# Designing a minibinder against an archaeal Nudix domain

How does a small protein take hold of a β-sheet? The exposed strand edge needs backbone hydrogen bonds, the greasy sheet face needs covering, and the charges around the rim need partners or water. That is the problem posed by our target, a Nudix hydrolase domain-containing protein from a Candidatus Aenigmatarchaeota archaeon. Nothing here has been tested at the bench, so every structure and every effect on binding is a model's prediction.

Here is the target: MRPIVGVGVLIIKDGKVLLGKRNEEPGKNTWSLPGGKLEFGETFEVCAKREVKEETGLDVDDLEFSSLRNDRFEKQQFVTLGLEAGKFLGEPKNKEEQITAWRWFDLNGLTDNLFPPSRNIIENFLSNKVYEVGK

And here is our 76-residue starting binder: MKPEESQVLIETPEYLAYEVEYDGVEQNILIQLGKEEPKLFIQPSEVTPKVEEFIQKLIDLFKEGNIEKIKEILEN

The predicted pose of the binder on its target:
Amino acid sequence: MRPIVGVGVLIIKDGKVLLGKRNEEPGKNTWSLPGGKLEFGETFEVCAKREVKEETGLDVDDLEFSSLRNDRFEKQQFVTLGLEAGKFLGEPKNKEEQITAWRWFDLNGLTDNLFPPSRNIIENFLSNKVYEVGK
Amino acid sequence: MKPEESQVLIETPEYLAYEVEYDGVEQNILIQLGKEEPKLFIQPSEVTPKVEEFIQKLIDLFKEGNIEKIKEILEN
């Protein structure tokens, strides 16, 4: 089996992160970052903008690397690029059946009911254990 | 100074990304290429003096513009 390659997008406002409640497996009824699978021919930046727009209606921009995950589960493997949106426009709306609600969660008091790939991305973001070099 | 294990996770015009094990410590390493100026990101699972020395070597090579030497280290 090949790993699933995709993005998870951190959208942060006033110390809160945007999460959607999943309505399908895997992780039904857990909260996850907006995001999805990379499609043929698109960059990760284009993928992130597309998935966020499709799922939430938000327009995100100024996407910056936050974390790289290689999450291995019993029957699945996800290679996920965690990206932080530097800015966004709009208010989140339920656009797809796979997500029942969008809510802002306090980064200082995250729910225990997080979809594991999203939890890993958020935890890496909060730990700030990334060496960054460049302009 | 070479990692014991290495795997290419992403190889596109936008990113090169690796998962490596050096001195028993896993690290994710990503080179962002799709912008006017490249960037290097390193996410170690923990930091020890030996792991920090390895990280600093990669940083020094990157600052010198020697991405090919970094690839040589990480791919073999």

I will always flag target residues; all others belong to the binder. At the outset, the binder's fourth strand pairs with the target's edge, L40 with target V133 and I42 with target Y131. Its first helix leans on those same residues, while its sheet covers target F44, F65, L68, V79 and L81. Each design is compared with the parent, our best sequence up to that point.

## 1. E37R and F62V

On this prediction, E37R with F62V would make binding much weaker. Loop residue E37 only grazes target K135, and arginine makes no lasting contact. In the helix, valine still meets target V133, but with less bulk than phenylalanine. K39 also loses its salt bridge to target E132. Either charge reversal or poorer packing could be responsible.

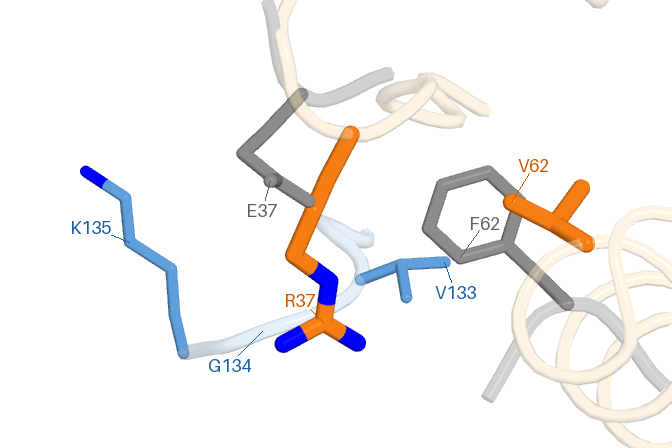
F62V and E37R near target V133, G134 and K135, with old side chains gray, new ones orange and target residues blue. These views use one predicted model apiece and draw its polar contacts as dashes; the description keeps to bonds found in a majority of the models.

## 2. E14N

Against the target, the E14N variant is predicted to perform better than the parent. Loop residue E14 lies against target T43 and F44, hydrogen-bonding to the latter's backbone, whereas asparagine merely brushes target G41. But watch the neighbor: Y15 takes over the T43 contact and that hydrogen bond. I10 also reaches target V5, though L9 leaves target L68 and Y15 leaves target L81. Perhaps shedding a charge near the target's acidic E42 and E45 allows a better seating. This design becomes the parent.

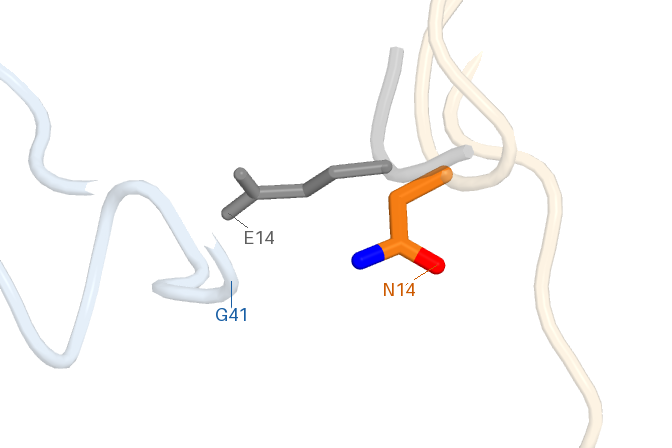
E14N beside target G41, with the old binder overlaid on the new pose.

## 3. F41L and P44A

Seemingly, the modelled affinity with F41L and P44A is far lower than the parent's. Both sit on the fourth strand. Leucine keeps most of the phenylalanine's partners, losing target S66. Alanine gives up proline's packing on target Y131 for a backbone hydrogen bond to target K129. That bond evidently does not compensate, but we cannot divide the blame from this pair.

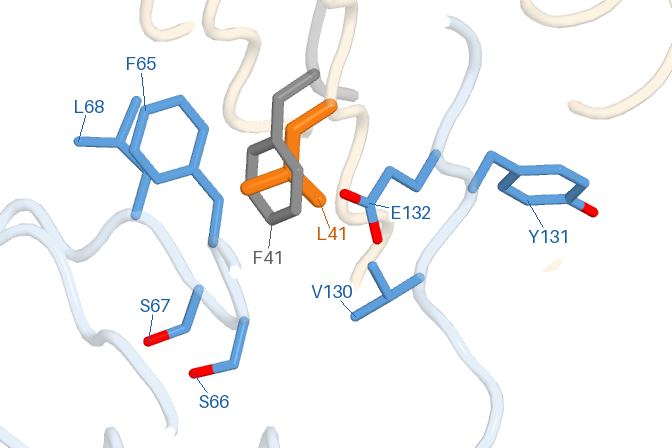
F41L among target F65, S67, V130 and E132.

## 4. Y15M and E19S

Together, Y15M and E19S would weaken predicted binding considerably. On the second strand, methionine still touches target F44 but loses tyrosine's contact with target T43 and its hydrogen bond to the F44 backbone. Serine keeps a hydrogen bond to target N70, without glutamate's packing. Both replacements offer less, and either may matter.

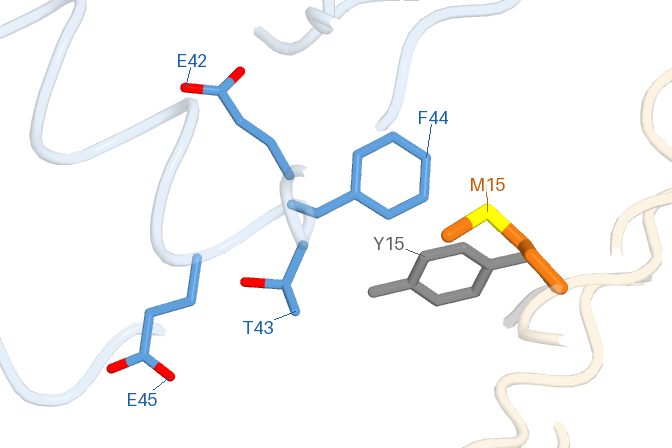
Y15M beside target T43, F44 and E45.

## 5. L40F

The L40F variant fares far worse than the parent in the model. Yet its backbone still pairs with target V133, and the other contact changes are small, so the interface tells us little. My guess is that the larger ring crowds the binder's own core behind the fourth strand.

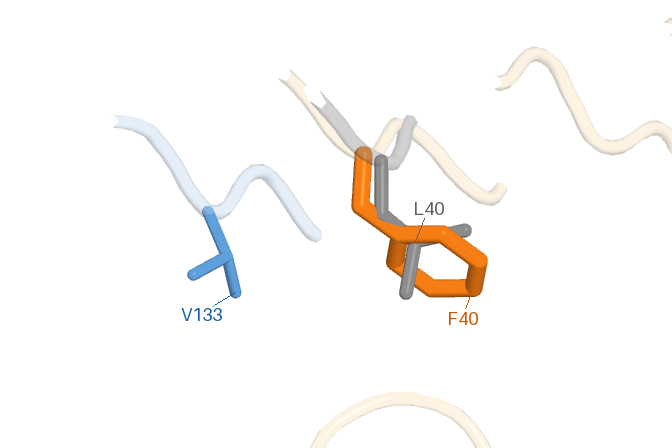
L40F opposite target V133.

## 6. P44R

With P44R, computed affinity is much lower than the parent's. Arginine still touches target Y131 and, like alanine earlier, has a backbone NH that bonds to target K129. But contacts loosen elsewhere: I10 leaves target V5, L30 leaves target F44, and I59 leaves target Y131. Proline's rigidity may help set the end of this strand.

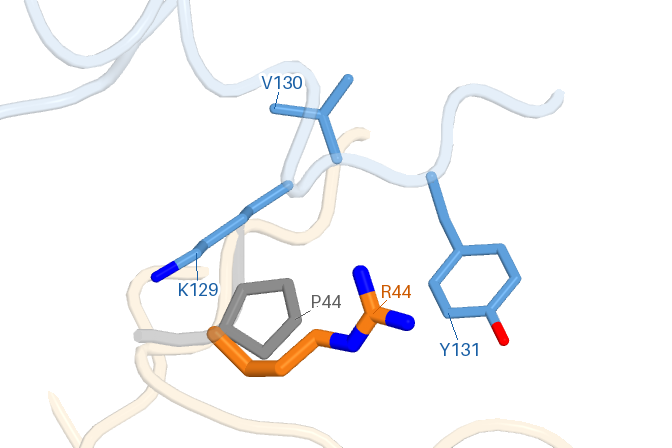
P44R alongside target K129, V130 and Y131.

## 7. E36S

On this prediction, E36S would make binding essentially no different. This loop glutamate hardly reaches target K135, and serine finds no regular partner, so the charge seems to contribute little. We keep the parent.

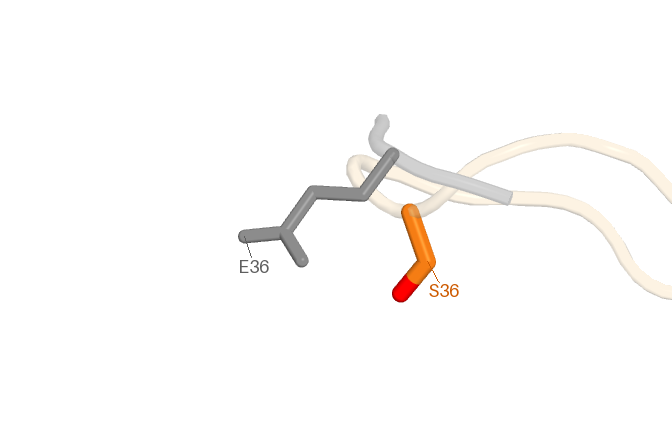
E36S, with no target residue near enough to draw.

## 8. I10T

The I10T variant is expected to perform worse than the parent. From the first strand, isoleucine rests on target V5 and V79, while threonine only skims V5. A hydroxyl is probably a poor match for two valines, which have no side-chain hydrogen bond to offer.

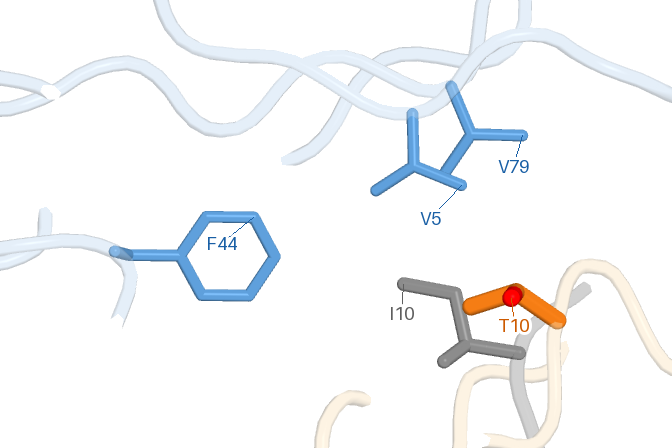
I10T facing target V5, F44 and V79.

## 9. P38Y

Predicted affinity falls far below the parent's with P38Y. The loop proline lightly touches target V133, G134 and K135, and tyrosine adds a backbone hydrogen bond to K135. Across the interface, however, Y15 loses its contact with target T43 and its bond to target F44. Freeing this loop may shift how the whole binder sits.

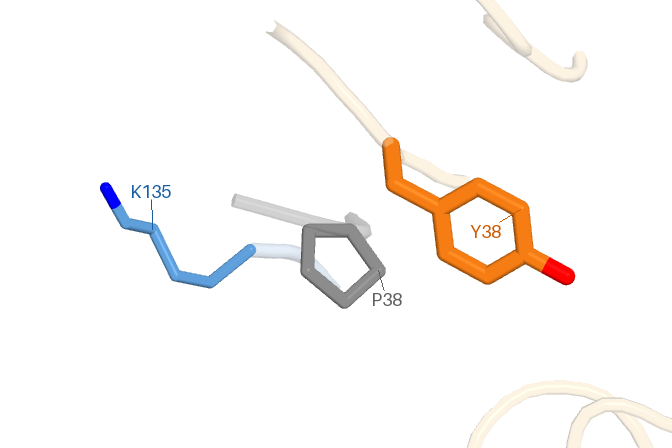
P38Y next to target K135.

## 10. E36F and Q43M

E36F with Q43M would make binding stronger, on this prediction. Where glutamate was nearly idle, phenylalanine lies against target E42 and T43. On the fourth strand, methionine gives up glutamine's hydrogen bonds to target N124 and the target L68 backbone. It keeps target S67 and V130 and packs against target N124 and N128. Both plausibly bury more surface, since even polar residues offer carbon to pack on, but neither can claim the credit alone. Both go into the new parent.

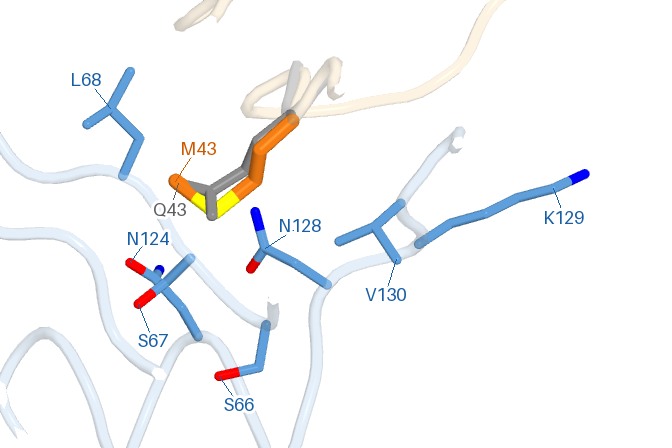
Q43M among target S67, L68, N124, N128 and V130.

## 11. F41V

Against the target, F41V is computed to perform on par with the parent. Valine keeps target F65 and picks up target E132, while losing target S66, S67 and V130. M43 shifts from target N124 and N128 toward target L68. Apparently a ring is optional here, which casts some suspicion on P44A in design 3. The parent stays.

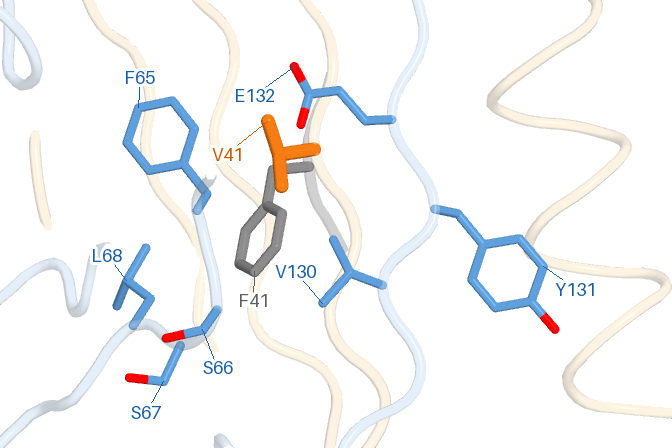
F41V near target F65, S66, S67, V130 and E132.

## 12. F36D and I55V

Seemingly, F36D with I55V has a far lower modelled affinity than the parent. Aspartate abandons the ring's contacts with target E42 and T43, perhaps repelled by that acidic patch. In the helix, valine still meets target Y131, though it is a carbon smaller. Losing the ring is a tempting explanation, but the pair does not prove it.

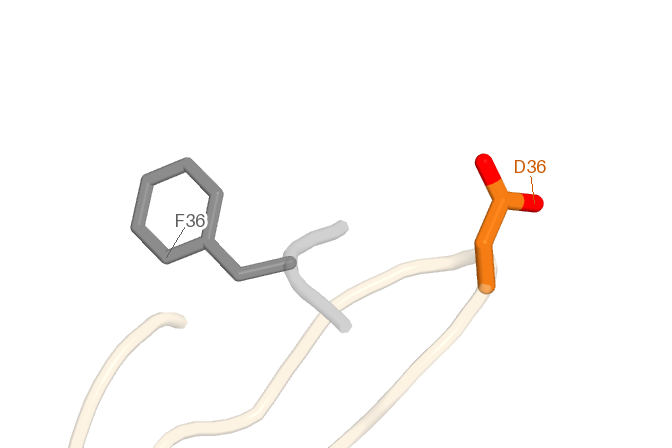
F36D, with the old binder overlaid on the new pose and no target residue within drawing range.

## 13. I10V

I10V would leave predicted binding about the same. Valine reaches target V5 and V79 only lightly, while F41 gains target L68. Now recall threonine, which is similar in size but did worse in an earlier parent. The comparison suggests that staying nonpolar matters more here than length. We keep isoleucine.

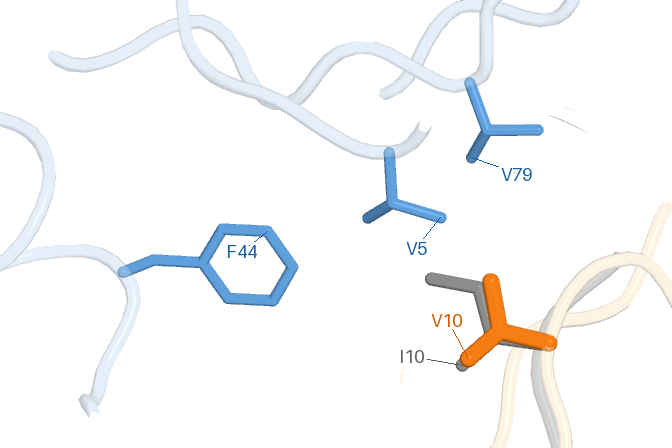
I10V facing target V5, F44 and V79.

## 14. K39Y

The K39Y variant performs far worse than the parent, and the model cannot place it reliably on the target. On the fourth strand, lysine forms salt bridges with target E45 and E132 and lays its carbon chain against target F65. Tyrosine has no positive charge, so it probably leaves those acids unpartnered.

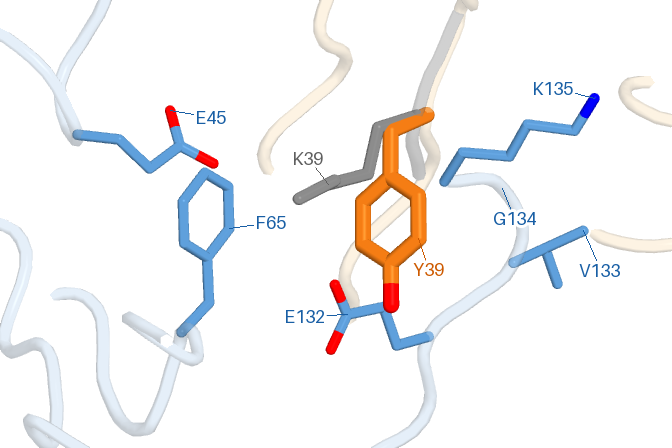
K39Y overlaid on the parent's pose, near target E45, F65 and E132.

## 15. Q7H and L30Q

With Q7H and L30Q, expected affinity is far lower, and the binding position becomes uncertain. In the parent, Q7 on the first strand hydrogen-bonds to target R72, and L30 on the third nestles against target F44, F65 and L81. An amide in that oily cluster looks costly, although histidine may contribute too.

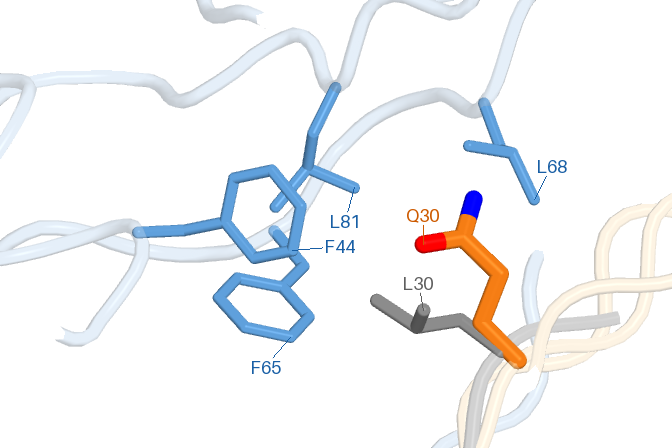
L30Q overlaid on the parent's pose, among target F44, F65, L68 and L81.

## 16. L9M and I42T

On this prediction, L9M with I42T would make binding much weaker, again with no trustworthy complex. L9 covers target N70 and V79 from the first strand, and I42 pairs with the backbone of target Y131. Threonine could make the same backbone bond, so the trouble may lie in its polarity within the fold, or in methionine's different shape.

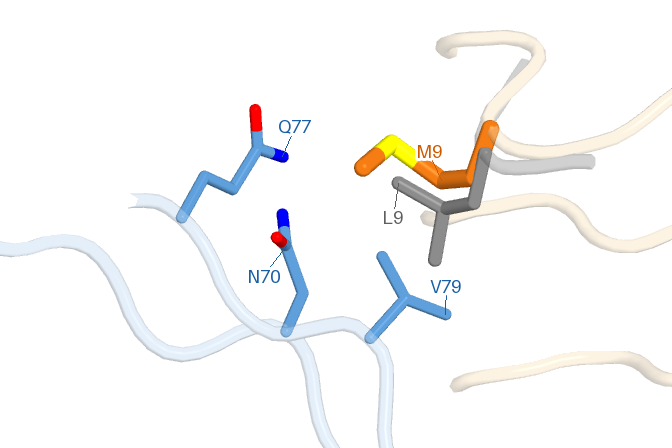
L9M overlaid on the parent's pose, by target N70, Q77 and V79.

## 17. F41K and P44F

The variant with F41K and P44F does far worse than the parent in the model. Lysine gains salt bridges to target E45 and E132 but leaves target S66, S67 and V130. The new phenylalanine touches target K129 and Y131 and bonds to the K129 backbone, while N28 loses its bond to target L68. K39 already serves those acids, so the lysine may be redundant, and proline is missing once more. We cannot separate the effects.

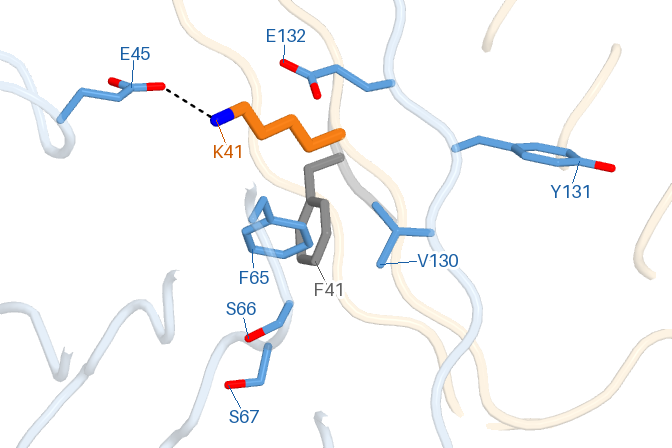
F41K near target E45, F65, V130 and E132.

## 18. Q32H

Computed affinity with Q32H is far lower than the parent's. This third-strand glutamine just brushes target E45 and F65, and histidine brushes only E45. The larger changes are nearby: L30 loses target F44, F36 loses target E42, and K39 loses target F65. Perhaps the rigid ring unsettles its neighbors.

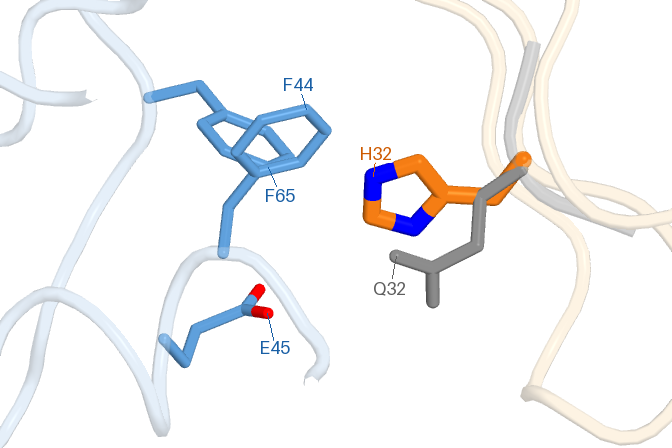
Q32H beside target F44, E45 and F65.

## What the target wants

Our best is design 10, which carries E14N, E36F and Q43M. It is predicted to bind far better than the start, with a confidently modelled interface.

Here is its sequence: MKPEESQVLIETPNYLAYEVEYDGVEQNILIQLGKFEPKLFIMPSEVTPKVEEFIQKLIDLFKEGNIEKIKEILEN

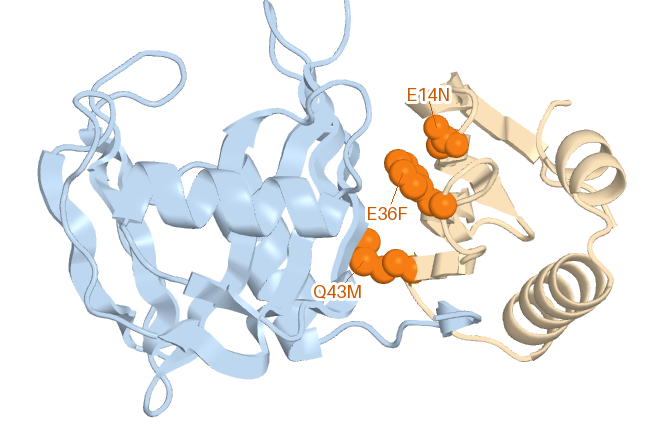
The final complex, target pale blue and binder pale orange, with side chains that differ from the start as orange spheres.

The predictions favor a strand that pairs with target Y131 and V133 through L40 and I42, backed by the helix residues I55, I59 and F62. Across the sheet, they favor nonpolar side chains at 9, 10, 30 and 41, with valine tolerated at 10 or 41. At the rim, they favor lysine at 39 between the target's acids, and asparagine over glutamate at 14. Phenylalanine at 36 and methionine at 43 are favored as a pair. Y15 and E19 supply hydrogen bonds that look worth keeping, although they were only changed together.

The same predictions warn against a polar side chain at 10, and probably at 30, against phenylalanine at 40 or histidine at 32, and against replacing the prolines at 38 and 44. Every design that removed one of those prolines gained a backbone hydrogen bond and still fared much worse, so weigh each new contact against what it disturbs elsewhere.